Designing a minibinder against a Dermacoccus ArsR family regulator

The target is an ArsR family transcriptional regulator from Dermacoccus.

Target sequence: MQPSTRPLIERLAAALFHQARAQMALALMDGRYWTVNELAQVVGLARSSASEHVDRLHAAGLIRERRQGRHRYVKLNGPETAELIEHMGALAGEHAPAPARPASGQPPPDGPNVLSTLRG

Starting binder sequence: SDELQAELEGALLAGIDAVFRLRREGRADEAIEEALERIREILRRHGAEHEYEEQKAFVLVVLRFVRALPQ

Folding the sequences together gives this model.
């Protein structure tokens, strides 16, 4: 295994070892920018709580951020991050059929539903 | 609590390290079981053992993924 991949796996695993951050990461799999407010709505959190989780995802190197006006926009940081999340999500879908609560009216990612594993 | 979360993350990282080491000897499943026991003990110490099945599910996803990586 390439030495650079293991540190990314470790950062992803620690950062996603929280239900809200795992849910945010799945929402971000659509490859577009989301505001922190949109992520808060999708995962059912107050904006301040969502902002703290976004900060942790950013510190782990999983997302990139742009400020535009009063909004923080975030998306996944590169294709390697998305590929690892997708691969882990496929494994999770084999093990935990828990119901997801998708944000109303938004088009969620169509991939395996790792939320069912991580939501309990 | 932040303390519980930090202990759980630490145990997960230790489990990842153990799987990488022991899979070279065909013993990755031993590393996985040890990691799950550590997670359970951490939860027990914090009065949160009722969360074990949920935490176990995520830990298994990660550690089985690491076990399956090319060597």
């Amino acid at each position: 295994m390439q030495p650079s991949t293991r540190p990314l796996i470790e950062r992803l695993a620690a950062a996603l070892f929280h239900q809200a951050r795992a849910q945010m990461a799945l929402a971000l799999m659509d490859g577009r920018y989301w505001t922190v407010n949109e992520l808060a709505q999708v995962v059912g959190l107050a904006r301040s709580s969502a902002s703290e989780h976004v900060d942790r995802l950013h510190a782990a190197g999983l997302i990139r951020e742009r400020r535009q006006g009063r909004h923080r926009y975030v998306k996944l940081n590169g294709p390697e991050t998305a590929e690892l999340i997708e691969h882990m999500g496929a494994l999770a879908g084999e093990h935990a059929p828990a119901p997801a609560r998708p944000a109303s009216g938004q088009p969620p990612p169509d991939g395996p539903n790792v939320l069912s594993t991580l939501r309990g | 609590s932040d303390e519980l979360q930090a202990e759980l993350e630490g145990a997960l990282l230790a489990g990842i390290d153990a799987v990488f080491r022991l899979r070279r000897e065909g013993r990755a499943d031993e590393a996985i079981e040890e990691a799950l026991e550590r997670i359970r003990e951490i939860l027990r110490r914090h009065g949160a053992e009722h969360e074990y099945e949920e935490q176990k599910a995520f830990v298994l996803v990660v550690l089985r993924f690491v076990r399956a990586l090319p060597q």

All structures and binding effects described here are computed, not measured.

How does L12Q look for binding, with the starting design as our reference? The binder's Leu12, in helix 1, packs against the target's Ala13 and Phe17.

Prediction: Very poor; binding deteriorates sharply. The variant has no reliable docked arrangement. Glutamine's polar amide is probably a bad match for two nonpolar side chains that offer it no hydrogen bonds.

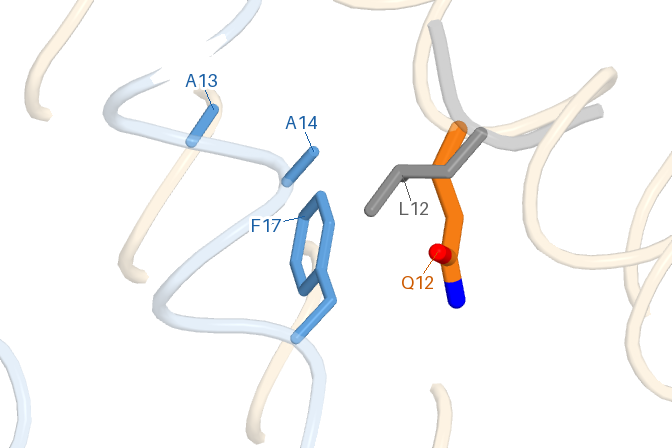
L12Q near target Ala13, Ala14 and Phe17, with the old side chain in gray, the new one in orange and the target's residues in blue. Dashes in these pictures mark polar contacts in a single prediction; the description keeps to bonds found in a majority of the models.

Is F58A expected to bind better or worse than the reference? The binder's Phe58, in helix 3, rests against target Leu16, Phe17 and Leu118.

Prediction: Far worse. The binder cannot be placed with confidence. Trading the ring for a methyl group likely leaves a gap among three large hydrophobic neighbours.

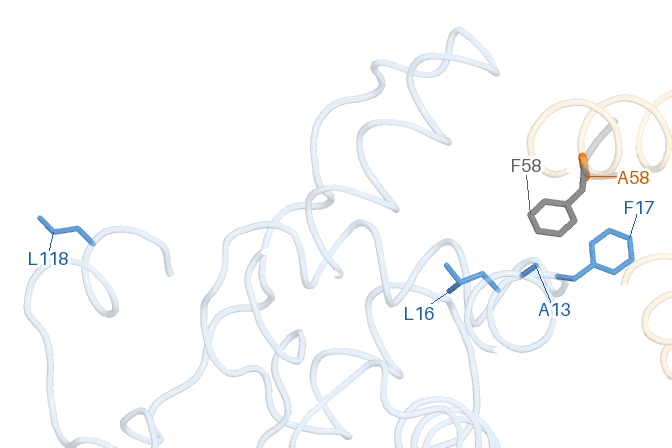
F58A with target Ala13, Leu16, Phe17 and Leu118.

Is F20K better, worse or the same for binding? Phe20, on the binder's first helix, lies against target Met1 and Arg6.

Prediction: Much worse. Lys20 forms a salt bridge with target Glu10, but the ring's packing is gone, and the binder's Asp17 now sits close to that same negatively charged glutamate. The new ion pair apparently cannot pay for the lost packing and the repulsion.

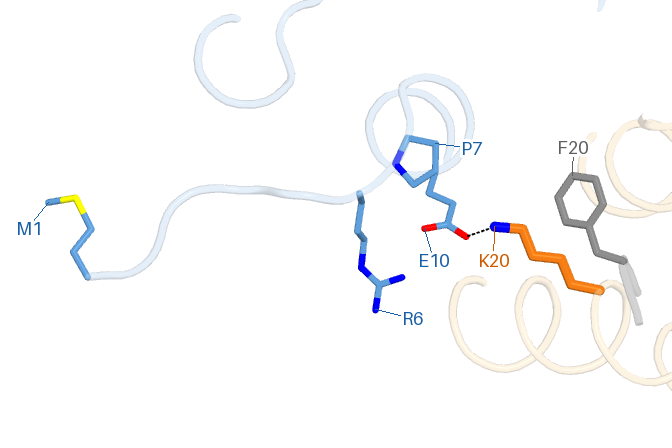
F20K with target Met1, Arg6, Pro7 and Glu10.

What does F58K+F65L do to the interaction? Both rings belong to the binder's helix 3. Phe58 meets target Leu16, Phe17 and Leu118, while Phe65 covers target Ile9, Leu84, His87, Met88 and Leu91.

Prediction: It loosens the interaction drastically. No dependable binding mode emerges. A charged lysine in the oily site at 58 is a plausible cause, though this variant cannot separate the two replacements.

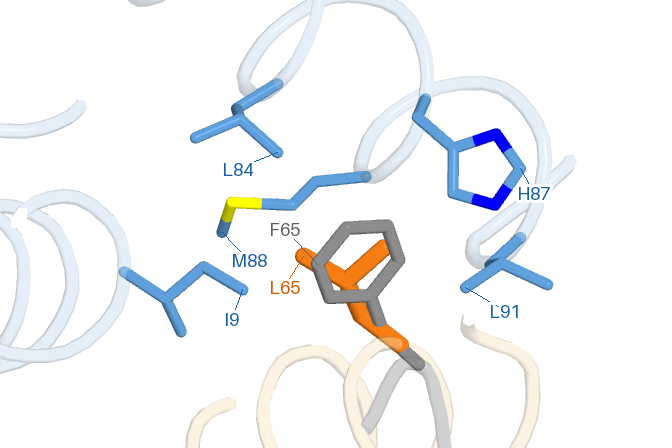
F65L with target Ile9, Leu84, His87, Met88 and Leu91.

Which is predicted to bind more strongly, E9L+V61A or the reference? The binder's Glu9, in helix 1, forms a salt bridge with target Arg21, and its Val61, in helix 3, contacts target Met88 and Ala92.

Prediction: The reference is expected to bind more strongly. Leu9 gives up the salt bridge and settles against target Ala14 and Phe17, while Ala61 only grazes Met88. Elsewhere, the binder's Asp17 gains packing against target Arg6, and its Leu12 loses touch with target Ala13. The lost charge pair, the thinner packing or both could be responsible.

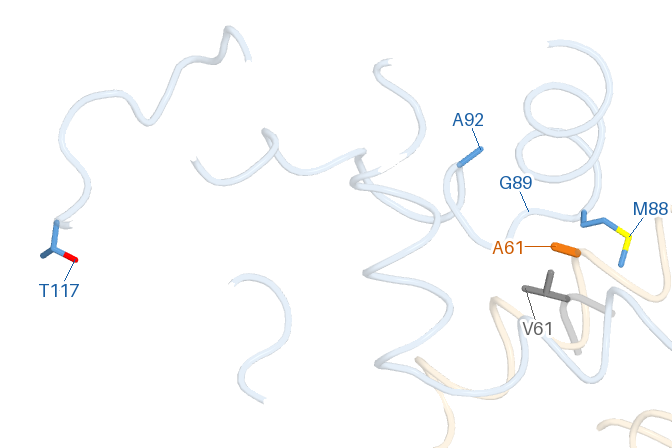
V61A with target Met88, Gly89, Ala92 and Thr117.

How does E54Y+F58V look for binding? In the binder's helix 3, Glu54 touches the target's last residue, Gly120, and Phe58 sits one turn along, against target Leu16, Phe17 and Leu118.

Prediction: Very poor; binding falls steeply. The position of the binder becomes uncertain. Valine is hydrophobic but may be too short to replace the ring, and the tyrosine's own effect is unknown.

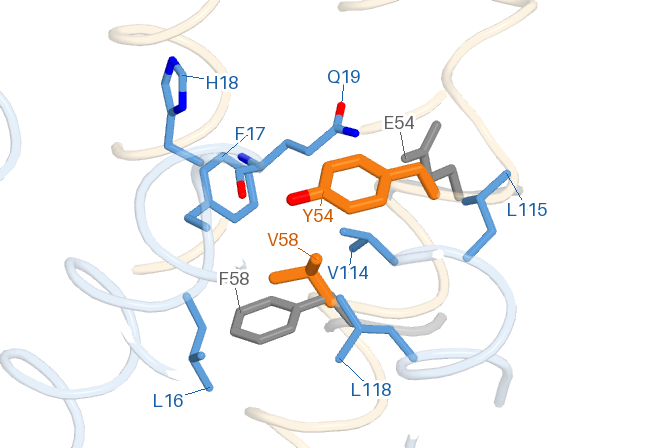
E54Y+F58V with target Leu16, Phe17, His18, Gln19, Val114, Leu115 and Leu118.

Is E9K+F58L expected to bind better or worse than the reference? The binder's Glu9 pairs with target Arg21, and its Phe58 fills the space beside target Leu16, Phe17 and Leu118.

Prediction: Far worse. There is no convincing complex to inspect. Lysine at 9 could turn attraction to Arg21 into repulsion, and leucine at 58 lacks the broad face of a ring. Either might account for the drop.

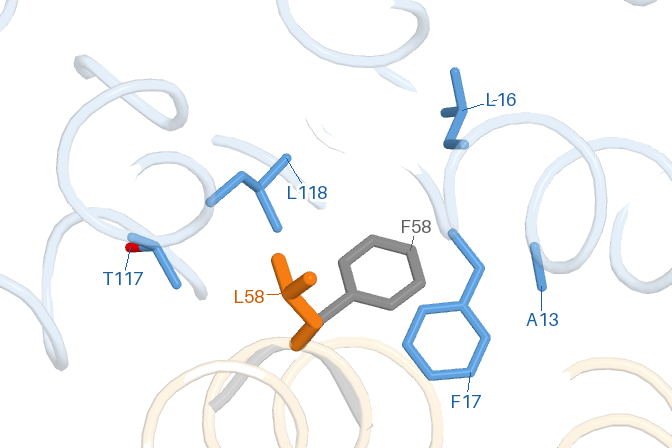
F58L with target Ala13, Leu16, Phe17, Thr117 and Leu118, the variant overlaid on the earlier design's pose.

Is E54D+F58R better, worse or the same? This shortens the binder's Glu54, which touches target Gly120, and swaps the ring beside target Leu16, Phe17 and Leu118 for arginine.

Prediction: Much worse. The binder finds no well-defined place on the target. Burying arginine's charge among hydrophobic residues seems the likelier problem, although the aspartate may contribute.

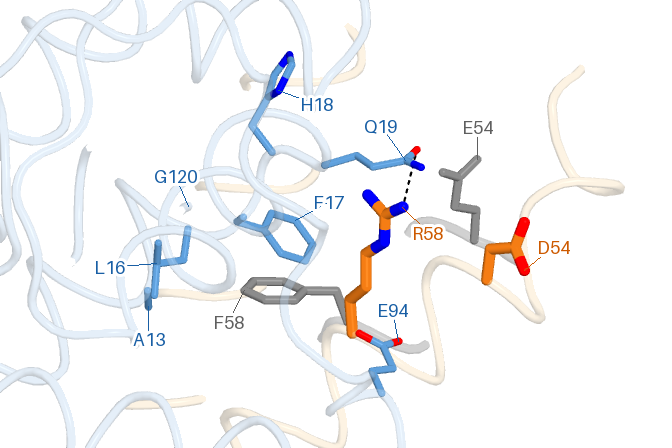
E54D+F58R with target Ala13, Leu16, Phe17, His18, Gln19, Glu94 and Gly120.

What does V62A do to the interaction? Val62, on the binder's helix 3, fits against target Ala13 and Met88.

Prediction: It loosens the interaction greatly. Ala62 no longer reaches Ala13 and hardly brushes Met88. Only two methyl groups are removed, which suggests that this spot depends on a snug fit.

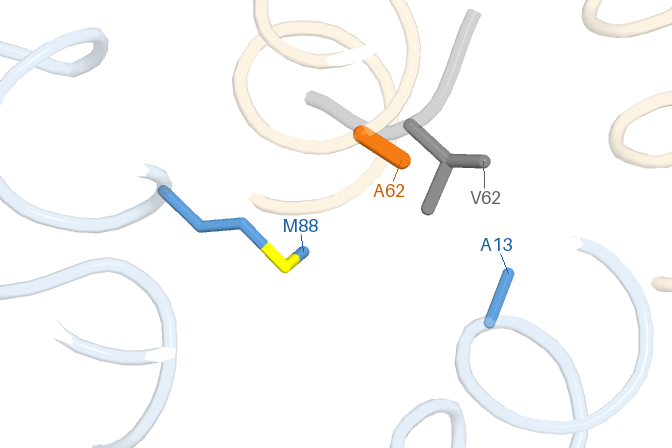
V62A with target Ala13 and Met88.

Which is predicted to bind more strongly, L8V or the reference? The binder's Leu8, in helix 1, leans on target Phe17.

Prediction: The reference, by a wide margin. The variant yields no trustworthy pose. Valine has less reach than leucine and is less comfortable in a helix, so either the contact with Phe17 or the helix supporting it may suffer.

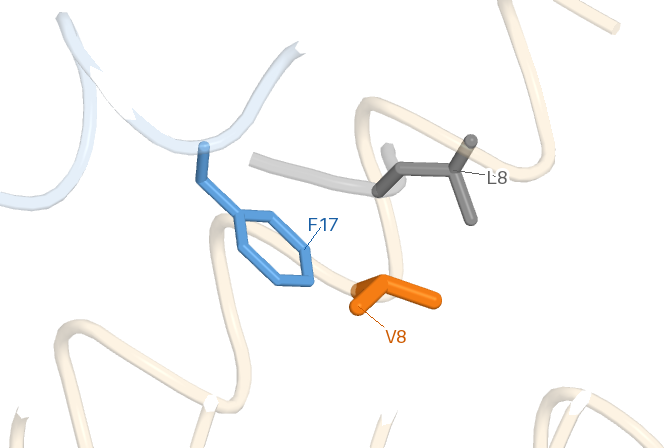
L8V with target Phe17.

How does Q5R+F65L look for binding? The binder's Gln5, early in helix 1, hydrogen bonds to the backbone of target Phe17. Its Phe65 spans target Ile9, Leu84, His87, Met88 and Leu91.

Prediction: Promising; binding improves, and this variant becomes the reference. Arg5 keeps the backbone hydrogen bond, and Leu65 retains all of the ring's partners except Ile9. The binder's Leu69 picks up Ile9, and its Phe58 gains target Met88. A smaller residue at 65 may let helix 3 settle more closely, but the gain cannot be assigned to either replacement alone. Since leucine is tolerated here, suspicion for the earlier F58K+F65L result falls more heavily on the lysine.

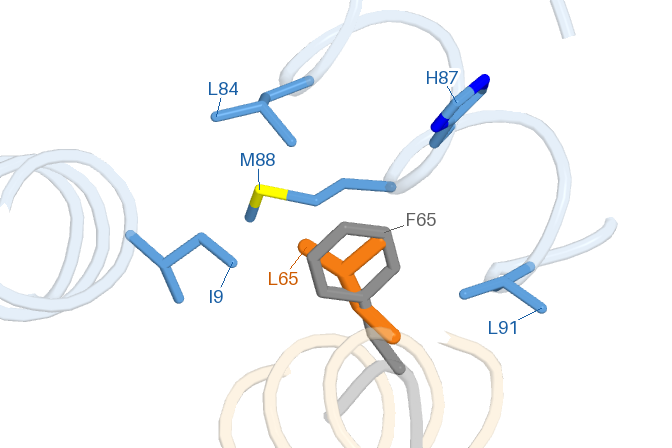
F65L with target Ile9, Leu84, His87, Met88 and Leu91.

Is P70Y expected to bind better or worse than the new reference? Pro70, in the binder's C-terminal loop, makes only glancing contact with target Met1.

Prediction: Worse. Tyr70 does pack against Met1, but the binder's Leu69 loses its contact with target Ile9. Proline's rigidity may help hold the tail in position, and that could be worth more than extra contact with the end of the target chain.

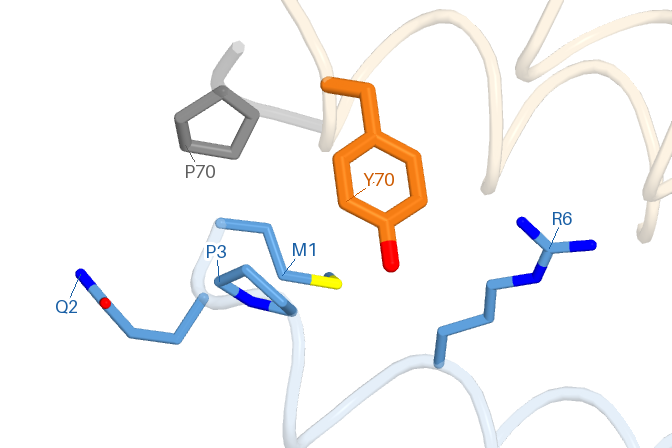
P70Y with target Met1, Gln2, Pro3 and Arg6, the old binder overlaid on the new pose.

Is I39V+F58K better, worse or the same? In the current reference, the binder's Ile39, in helix 2, just reaches target Phe17, while its Phe58 contacts target Ala13, Leu16, Phe17 and Met88.

Prediction: Much worse. No credible docking is found. Lysine in a nonpolar site is again the main suspect, though trimming Ile39 might also disturb the packing between the binder's helices.

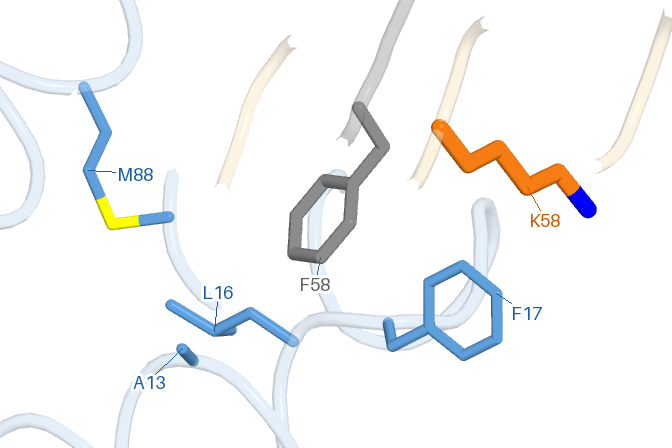
F58K with target Ala13, Leu16, Phe17 and Met88.

What does D17Y+I39S do to the interaction? The binder's Asp17, in helix 1, makes a salt bridge with target Arg6, and its Ile39 sits at the fringe of target Phe17.

Prediction: It weakens the interaction severely. The binder's placement is unresolved. Tyrosine may be too bulky beside Arg6, or a small polar serine may undermine the binder's core. The pair does not tell us which.

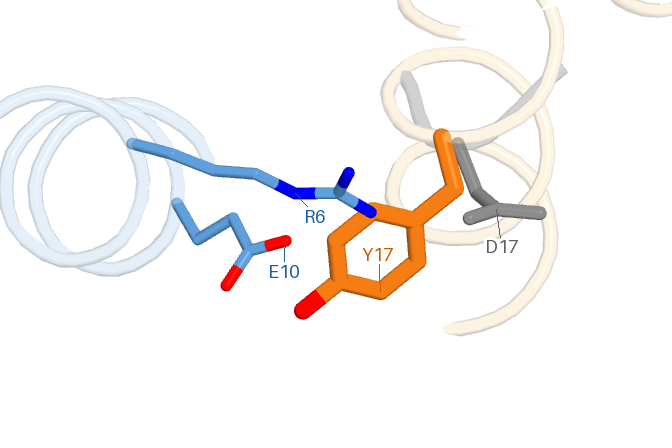
D17Y with target Arg6 and Glu10, the variant overlaid on the earlier design's pose.

Which is predicted to bind more strongly, F58K alone or the reference? The ring being replaced touches target Ala13, Leu16, Phe17 and Met88.

Prediction: The reference, by far. The variant again lacks a reliable bound structure. This isolates the lysine, which is enough by itself to produce a large predicted loss, probably because it removes aromatic packing and brings a charge into a hydrophobic patch.

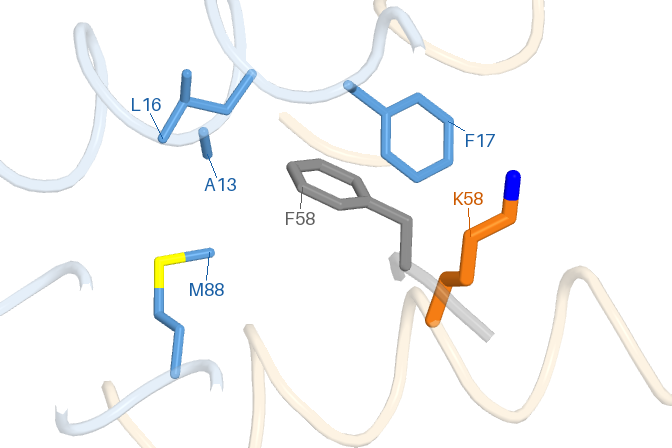
F58K on its own, with target Ala13, Leu16, Phe17 and Met88.

How does Q55D look for binding? Gln55, on the binder's helix 3, lies against target Phe17.

Prediction: Promising; binding improves. The replacement joins Q5R+F65L in the reference. Asp55 still touches Phe17, and farther along the helix the binder's Leu65 now reaches target Ile9. The shorter side chain may allow a small shift in fit, but with no new salt bridge at 55, the contacts do not fully explain the gain.

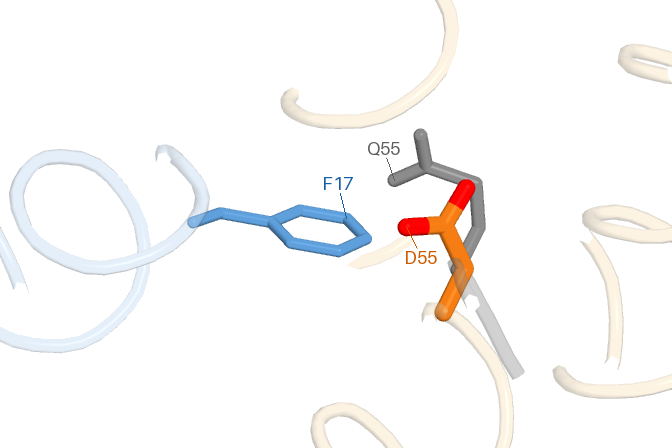
Q55D with target Phe17.

Is D17S expected to bind better or worse than the updated reference? The binder's Asp17 is paired by charge with target Arg6.

Prediction: Neither; about the same, so the reference keeps its aspartate. Ser17 hydrogen bonds to Arg6 in place of the salt bridge. A small polar partner seems sufficient, which makes loss of charge alone an unlikely explanation for the D17Y+I39S result.

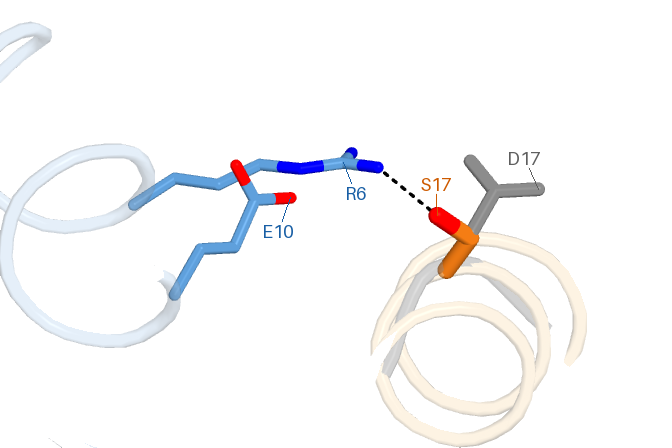
D17S with target Arg6 and Glu10.

Is I16G+F58L better, worse or the same? The binder's Ile16, in helix 1, packs against target Glu10, and its Phe58 now touches target Ala13, Leu16, Phe17, Met88 and Leu118.

Prediction: Much worse. The complex cannot be modelled with confidence. Glycine removes a side chain and tends to destabilize helices, while leucine may underfill the site at 58. Their separate costs are unknown.

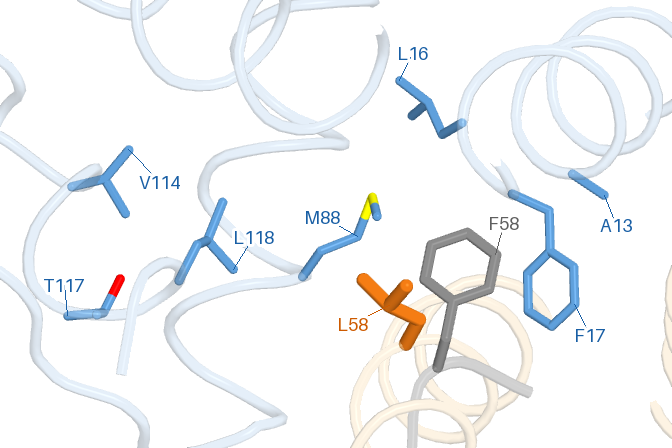
F58L with target Ala13, Leu16, Phe17, Met88, Val114, Thr117 and Leu118.

The best design overall carries Q5R+Q55D+F65L. It is predicted to bind far better than the starting design, with a confidently modelled interface.

Final binder sequence: SDELRAELEGALLAGIDAVFRLRREGRADEAIEEALERIREILRRHGAEHEYEEDKAFVLVVLRLVRALPQ

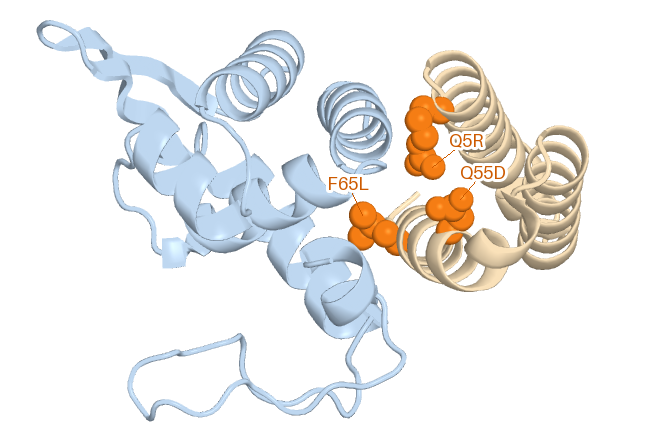
The final complex, with the target in pale blue, the binder in pale orange and the side chains that differ from the start as orange spheres.

The predictions favor a binder that surrounds target Phe17 and covers the hydrophobic surface running through target Ala13, Leu16 and Met88. On the binder, that means leucines at 8 and 12, phenylalanine at 58 and valine at 62. Every variant lacking Phe58 is predicted to be far worse, although only alanine and lysine are tried alone. Binder Phe20 is favored against target Arg6, and Val61 is worth keeping beside target Met88 and Ala92, on the weaker evidence of a paired replacement.

Around this core, the predictions favor binder Asp55, and Arg5 together with Leu65, the leucine meeting target Ile9, Leu84 and Leu91. Binder Glu9 supplies an acid for target Arg21 and Arg56 in the final model, position 17 accepts aspartate or serine opposite target Arg6, and proline is preferred to tyrosine at 70. The changes to avoid are shrinking the side chains at 8, 58 or 62, putting polar or charged groups at 12, 20 or 58, and accepting a new contact at the edge in exchange for established packing.